# A nanobody against a DUF4160 domain protein

## The starting interface

The target was a DUF4160 domain-containing protein from Anaerovibrio, possibly a single domain of it.

Target sequence: MPTVIKLGAYTIFIWTNDHEPVHVHVCKGSPHENATKIMVPADGSPYVEHNKDKIPNKDMKTILRWIAQNKGRIYLMWYRIHQD

Starting nanobody: EVQLVESGGGLVRAGGSLRLSCAASLRSSSYYIDDMGWFRQDPGKEREFVAAIRWSDGKTSYPDSVKGRFTISKDNARNAVYLQMNNLKPEDTAVYYCAVELESYYTGEGTLYWGQGTQVTVSS

In silico complex, binder last:
Amino acid sequence: MPTVIKLGAYTIFIWTNDHEPVHVHVCKGSPHENATKIMVPADGSPYVEHNKDKIPNKDMKTILRWIAQNKGRIYLMWYRIHQD
Amino acid sequence: EVQLVESGGGLVRAGGSLRLSCAASLRSSSYYIDDMGWFRQDPGKEREFVAAIRWSDGKTSYPDSVKGRFTISKDNARNAVYLQMNNLKPEDTAVYYCAVELESYYTGEGTLYWGQGTQVTVSS
């Protein structure tokens, strides 16, 4: 299982077999294949690639803001997981 | 609840080297260091990941932009990290920030803390 971050009812996580560009997945509860995918560029705002978990717009806005404010932790997590 | 003290920045010609240092002083025994590392920031841009070292086992991480040129190391006794920067390029010019992720023994929650930054300027 990937390293996870809890944000209220949501889990933000990174799969061990994912590739750049840097992104995270978000779902309610435990990580699963249909989790929403959010791209996290080093410079610029996070954006939704797809919302397969159908996260409501209000919650999505909160999640995107949190990701934007916490890029440092996300990048630490990404590179920690994806070392050879 | 940590103080980070950075040093080692300066002006260097392209192809040169610099070594940055950062020491963490923890104010509480309720927390421990999970990761320590470096980010950098150009004016008008966001902070960019540069290097990190996992405290438990010393495993290091780098983005491709610095891999092979930069080396992070740690000193457990001093709660310090060092960034050896070799073959510096003008695009490495930035403010370099030390970062530490502290984790609570009680909750397991992690928080990332930042130093004040040290300027690195690479002239062509």
């Amino acid at each position: 299982m990937p390293t996870v971050i809890k944000l209220g009812a949501y889990t933000i996580f990174i799969w061990t077999n994912d590739h750049e560009p840097v992104h995270v997945h978000v779902c309610k509860g435990s990580p699963h294949e249909n989790a929403t995918k959010i791209m996290v560029p080093a410079d610029g705002s996070p954006y939704v690639e797809h919302n397969k978990d159908k996260i409501p717009n209000k919650d999505m806005k909160t999640i995107l803001r949190w990701i934007a404010q916490n890029k440092g932790r996300i990048y630490l997590m990404w590179y920690r997981i994806h070392q050879d | 609840e940590v103080q980070l003290v950075e040093s080692g920045g300066g002006l260097v010609r392209a192809g040169g080297s610099l070594r940055l240092s950062c020491a963490a002083s923890l104010r509480s025994s309720s927390y421990y260091i999970d990761d320590m590392g470096w980010f950098r920031q150009d004016p008008g841009k966001e902070r960019e990941f540069v290097a990190a070292i996992r405290w438990s086992d010393g495993k290091t991480s780098y983005p491709d932009s610095v891999k092979g040129r930069f080396t992070i190391s740690k000193d457990n006794a001093r709660n310090a990290v060092y960034l050896q920067m070799n073959n510096l390029k003008p695009e490495d010019t930035a403010v370099y920030y030390c970062a530490v992720e502290l984790e609570s023994y009680y909750t397991g929650e992690g928080t990332l803390y930042w130093g004040q930054g040290t300027q690195v300027t690479v002239s062509s």

Numbering runs sequentially along each chain and follows no antibody scheme. All structures and effects here were predicted by models, and none was tested experimentally.

The binder lay along a helical stretch of the target. Its framework residues F39, F49 and W114, with L112 of CDR3, covered a patch formed by the target's G72, Y75, L76 and Y79. In CDR1, D34 and D35 formed salt bridges with the target's R80, while E101 of CDR3 paired with the target's R73. Framework E46 reached the target's D43, G44 and K71, and CDR2 rested against the target's Y79, R80 and Q83.

Each mutant was built on the best design so far, the incumbent, and compared with it.

## CDR3 beside the target's R73

With G110->N in place, the binder was predicted to hold the target more loosely. The glycine had made a backbone hydrogen bond to the target's R73, and the mutant had no reliable pose. Glycine allows backbone shapes that other residues reach less easily, which may have mattered here.

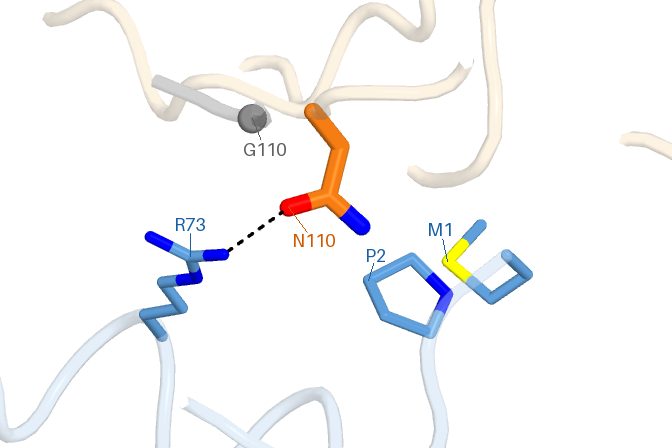
G110->N near the target's M1, P2 and R73, with the old side chain gray, the new one orange and target residues blue. Here and below, any dashes link polar atoms that lie close in one sampled model; the description keeps to bonds found in a majority of the models.

## CDR2 and CDR1 along the target helix

For the S61->D mutant, predicted affinity fell. This CDR2 serine had hydrogen-bonded to the backbone of the target's Y79 and lain against Y79 and Q83. The mutant could not be placed with confidence. Aspartate may have been costly to bury, and it cannot donate a hydrogen bond as serine can.

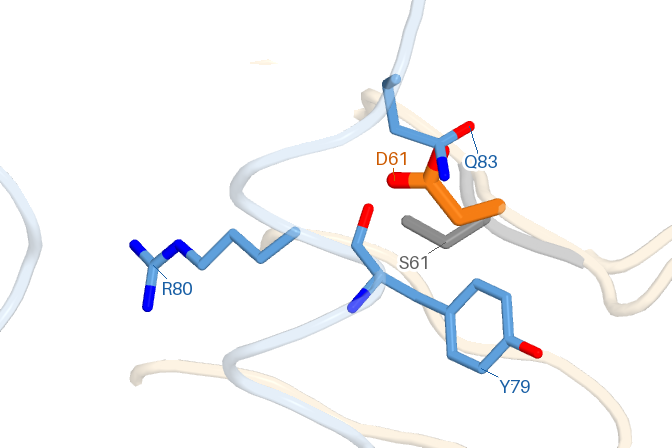
S61->D, laid onto the earlier design's pose, with the target's Y79, R80 and Q83.

The S61->Y mutant seemed, by prediction, to bind more strongly than the incumbent. Tyrosine gave up the serine's hydrogen bond but spread across the target's Y79, R80 and Q83, while the binder's K59 largely lost touch with Q83. The broader ring surface probably outweighed those losses. This mutant became the incumbent.

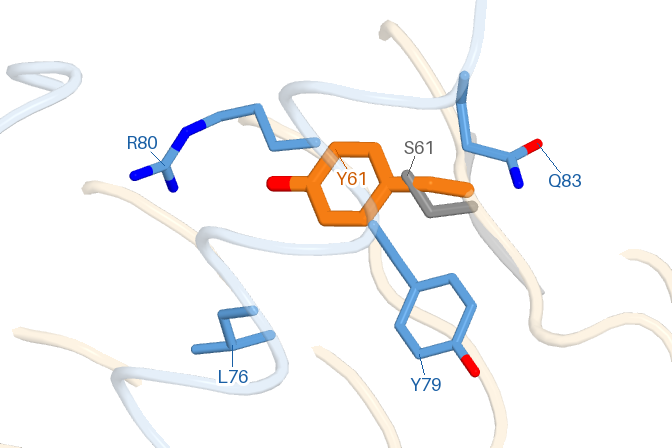
S61->Y with the target's L76, Y79, R80 and Q83.

Between the incumbent and the D35->E mutant, the incumbent was by far the better predicted binder. The CDR1 aspartate had formed a salt bridge with the target's R80, and no dependable pose emerged with glutamate. Since the charge was unchanged, the extra length was the likely problem.

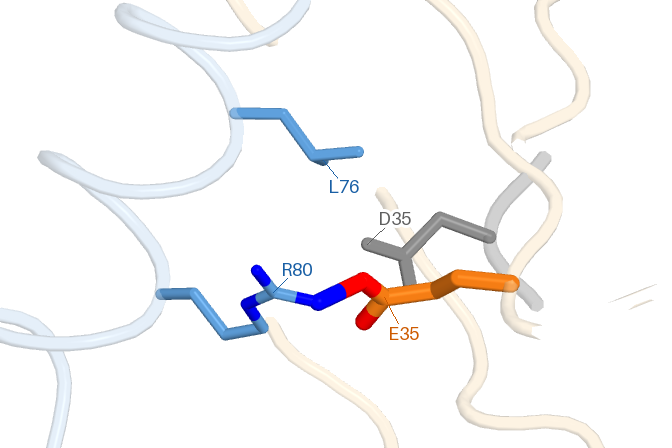
D35->E with the target's L76 and R80.

For modelled binding, Y61->F was strongly detrimental. The binder's tyrosine had rested on the target's Y79, R80 and Q83, but with phenylalanine the complex was uncertain. Only the hydroxyl had been removed, suggesting that it mattered, although no hydrogen bond was seen that would explain why.

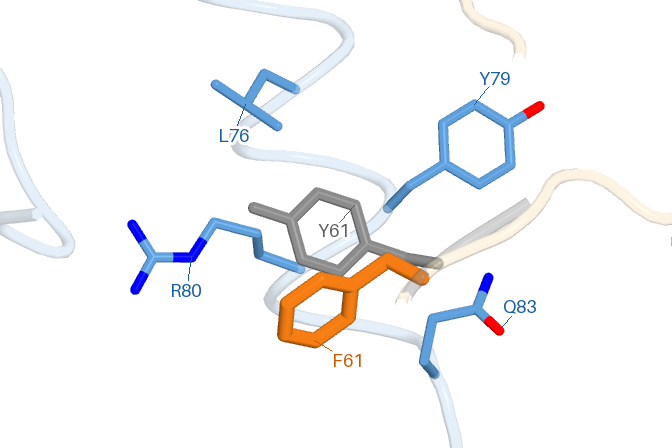
Y61->F with the target's L76, Y79, R80 and Q83.

The K59->W mutant's computed grip was much looser than the incumbent's. The CDR2 lysine had only grazed the target's Q83, and the mutant found no convincing placement. A rigid, bulky ring may have fitted this edge poorly, or the positive charge may have been missed.

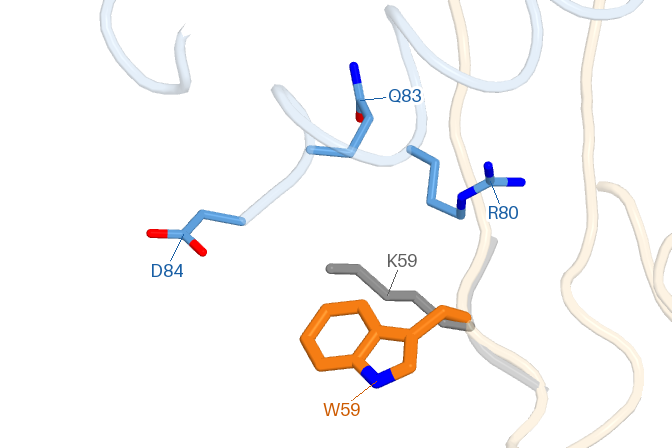
K59->W, laid onto the earlier design's pose, with the target's R80, Q83 and D84.

Once Y61->R was introduced, the binder was expected to bind far more loosely. The ring that had covered the target's Y79, R80 and Q83 was gone, and the pose became unreliable. Arginine would have put a flexible, positive side chain beside the target's R80, a plausible source of repulsion.

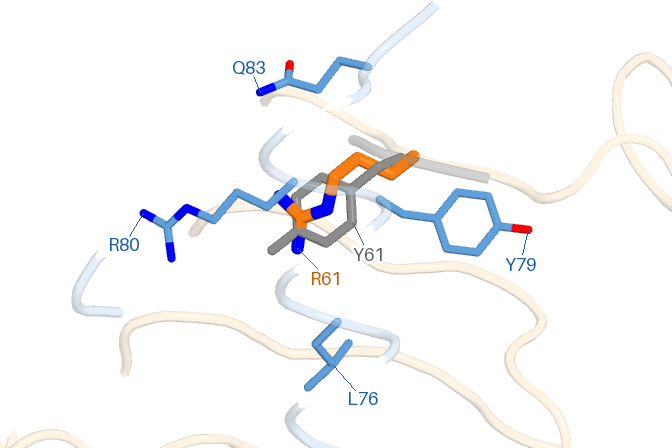
Y61->R with the target's L76, Y79, R80 and Q83.

For the A52->Y mutant, computed affinity dropped sharply. This CDR2 alanine had just brushed the target's L76, and the mutant gave no trustworthy complex. Such light contact did not necessarily mean spare room, and the ring may have crowded the helix or neighbouring binder residues.

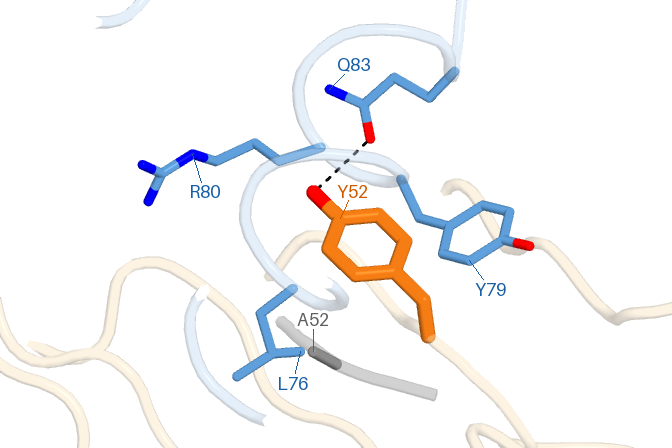
A52->Y with the target's L76, Y79, R80 and Q83.

The D34->F mutant appeared, in the model, to bind about as strongly as the incumbent. By this stage the CDR1 aspartate lay against the target's M1 and no longer bridged to R80. Phenylalanine touched the target's M1, P2 and R80, but the added contact brought no clear gain, so the change was not kept.

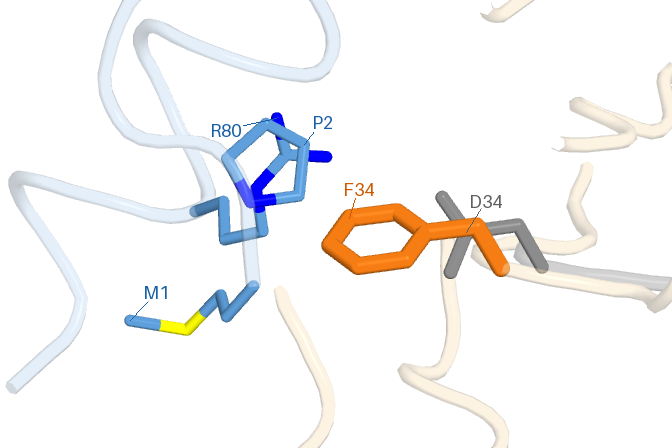
D34->F with the target's M1, P2 and R80.

Of the incumbent and the Y61->W mutant, the incumbent was predicted to bind much better. Tyrosine's fit against the target's Y79, R80 and Q83 gave way to an uncertain pose. Tryptophan is larger and lacks the hydroxyl, so, as with phenylalanine, an aromatic ring alone was apparently not enough.

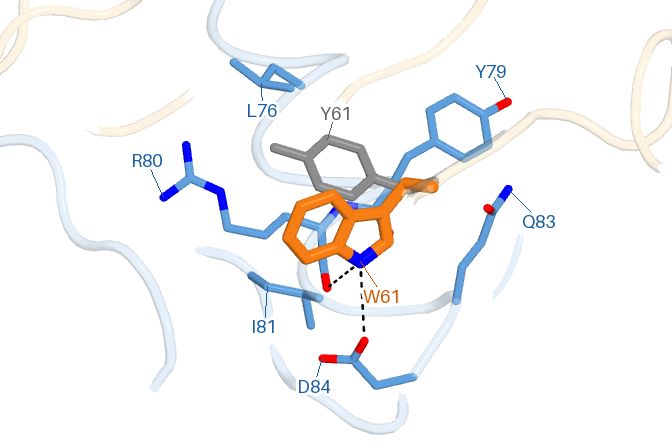
Y61->W with the target's L76, Y79, R80, I81, Q83 and D84.

As far as predicted binding went, D34->I was neutral. Isoleucine lost the aspartate's contact with the target's M1 and only skimmed R80. Position 34 seemed to contribute little in this background, and the incumbent stayed.

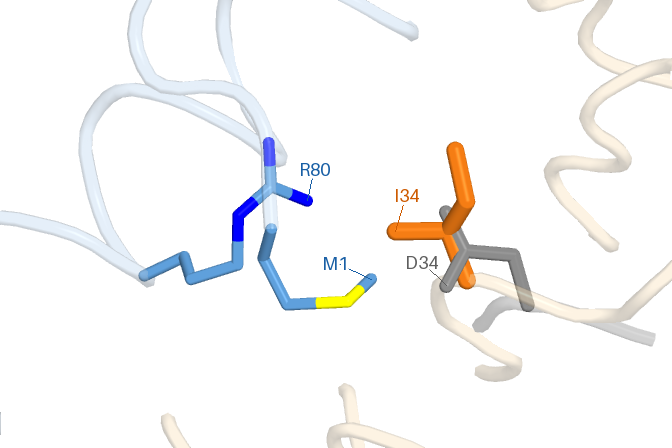
D34->I with the target's M1 and R80.

The K59->R mutant's modelled grip was tighter than before. Where lysine had hardly reached the target's Q83, arginine settled against it, although the binder's D34 lost its contact with the target's M1. Arginine kept the charge and flexible stem while adding a flat polar end, which probably suited this edge. The mutant became the incumbent, carrying Y61 and R59.

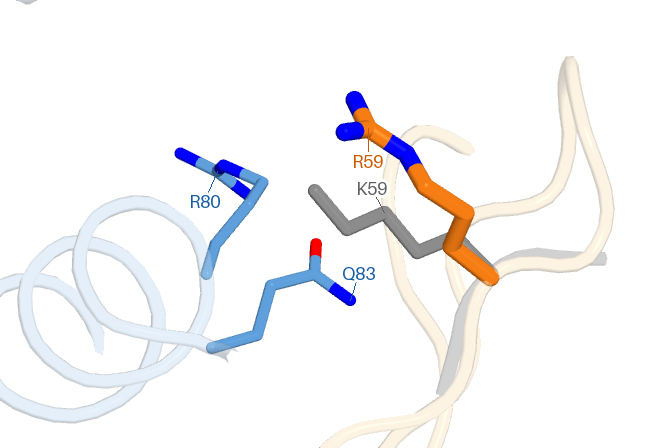
K59->R with the target's R80 and Q83.

When D35->E was made on this new background, predicted binding was far looser. The binder's D35 had still been paired with the target's R80, and glutamate again left the pose unresolved. The repeat supported a need for the shorter acid.

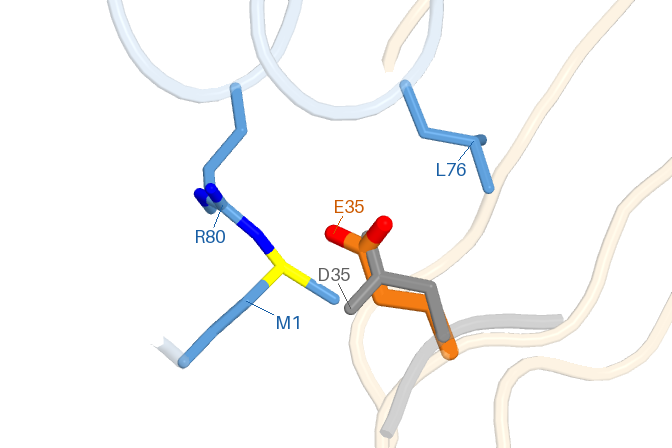
D35->E with the target's M1, L76 and R80.

For D34->F alongside R59, expected affinity fell steeply. The aspartate had no stable target contact, whereas phenylalanine leaned on the target's R80. The binder's D35 and E101 gained contact with the target's L76, but framework F39, E46 and F49 lost packing against the target's L76, D43 and Y75, respectively. The ring may have shifted the binder off its framework contacts, making a previously neutral change costly.

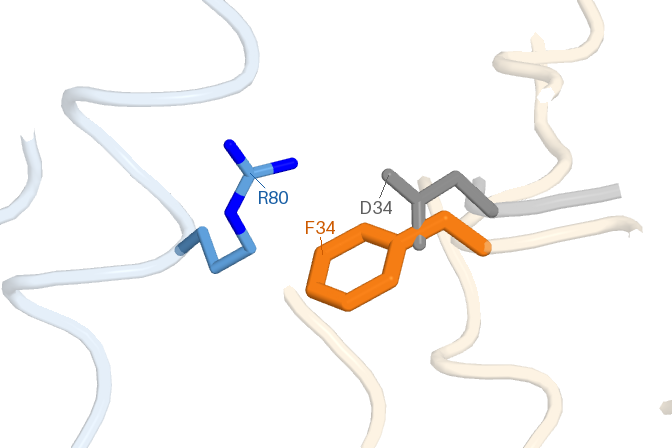
D34->F with the target's R80.

The Y61->D mutant seemed, in the prediction, to bind far less strongly than the incumbent. The binder's tyrosine by now covered the target's L76 as well as Y79, R80 and Q83. The mutant had no credible pose, perhaps because a short, charged side chain could not replace that surface.

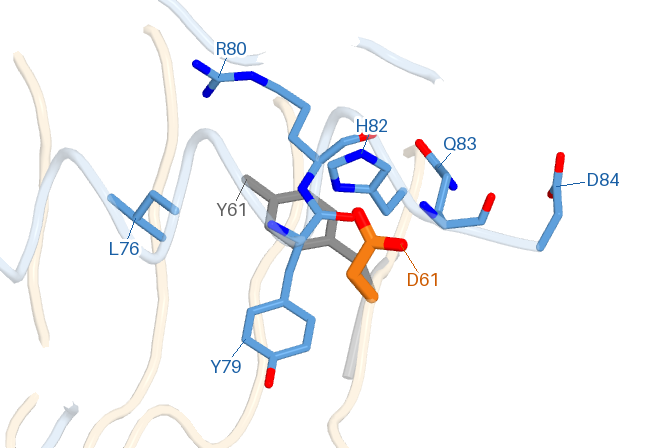
Y61->D, laid onto the earlier design's pose, with the target's L76, Y79, R80, H82, Q83 and D84.

## CDR3 at the interface edge

Of the incumbent and the E103->R mutant, the better predicted binder was the mutant. The CDR3 glutamate had made no lasting target contact. Arginine sat near the like charge of the target's R73, and the binder's E101 lost a salt bridge it had been making with the target's R80. These contacts did not explain the gain. The mutant became the incumbent, with Y61, R59 and R103.

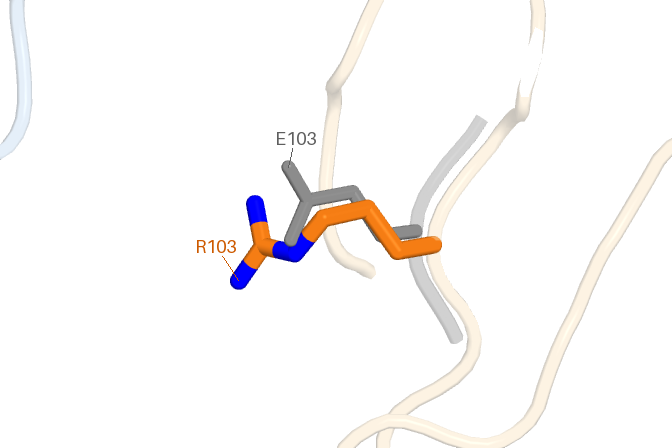
E103->R, with no target residue close enough to be drawn.

## CDR2 and CDR1 near the target's L76 and R80

For computed binding, A52->V was highly detrimental. The binder's alanine had made only glancing contact with the target's L76, and with valine no pose was convincing. Together with the tyrosine result, this suggested little room even for a small branched side chain.

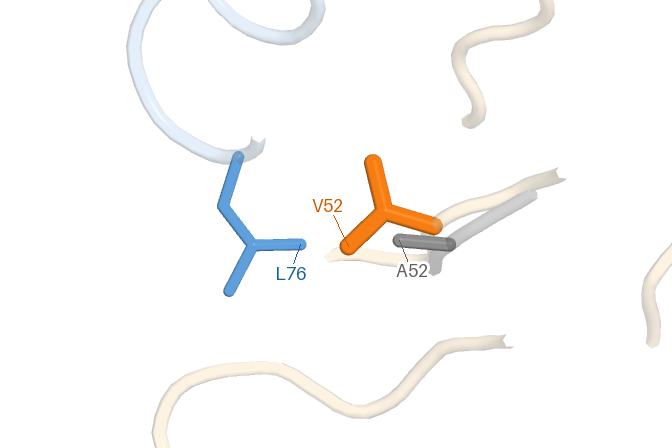
A52->V, laid onto the earlier design's pose, with the target's L76.

With R103 present, the D34->F mutant's predicted grip was much looser than the incumbent's. The binder's aspartate again had no consistent target contact, and this time the mutant could not be reliably positioned. Phenylalanine had thus been tolerated before R59 was introduced, but in neither background that carried it.

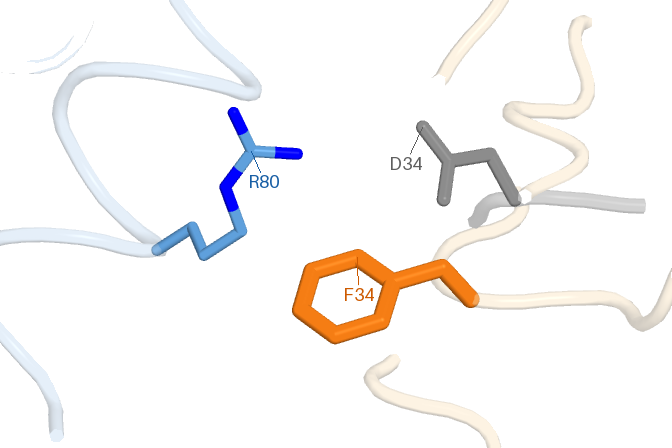
D34->F with the target's R80.

## The whole interface

The best design overall carried S61->Y, K59->R and E103->R. It was predicted to bind far better than the starting nanobody, with moderate confidence in the modelled interface.

Final nanobody: EVQLVESGGGLVRAGGSLRLSCAASLRSSSYYIDDMGWFRQDPGKEREFVAAIRWSDGRTYYPDSVKGRFTISKDNARNAVYLQMNNLKPEDTAVYYCAVELRSYYTGEGTLYWGQGTQVTVSS

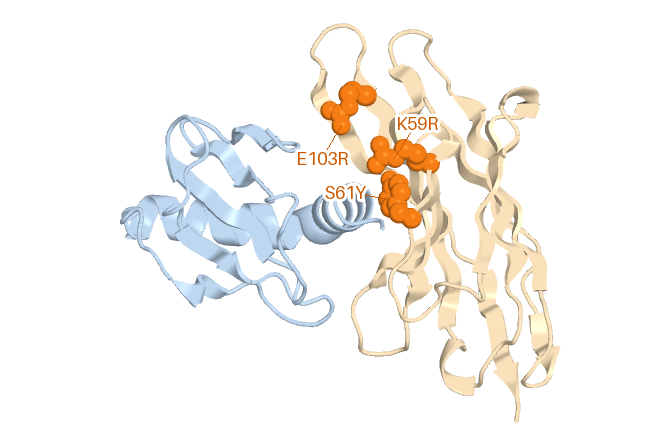
The final complex, with the target pale blue, the binder pale orange and side chains that differ from the start as orange spheres.

The predictions favored hydrophobic cover for the target's G72, Y75, L76 and Y79, supplied by the binder's F39, F49 and L112. Around this patch, the binder's D35, E101 and E46 paired with the target's R80, R73 and K71, respectively, and the binder's K67 paired with the target's D84. Of these, only D35 was varied, and it needed to stay short.

In CDR2, the predictions favored tyrosine at 61, which finally lay across the target's L76, Y79 and R80. They favored arginine at 59, which rested on the target's Q83 and hydrogen-bonded to the backbone of R80. In CDR3, they preferred glycine to asparagine at 110, and arginine to glutamate at 103, the latter for no evident reason.

The predictions argued against enlarging the binder's A52, lengthening D35, placing tryptophan at 59, or replacing Y61 with other rings or charged residues. Hydrophobic side chains at 34 offered no gain, and phenylalanine there was best avoided once R59 was present.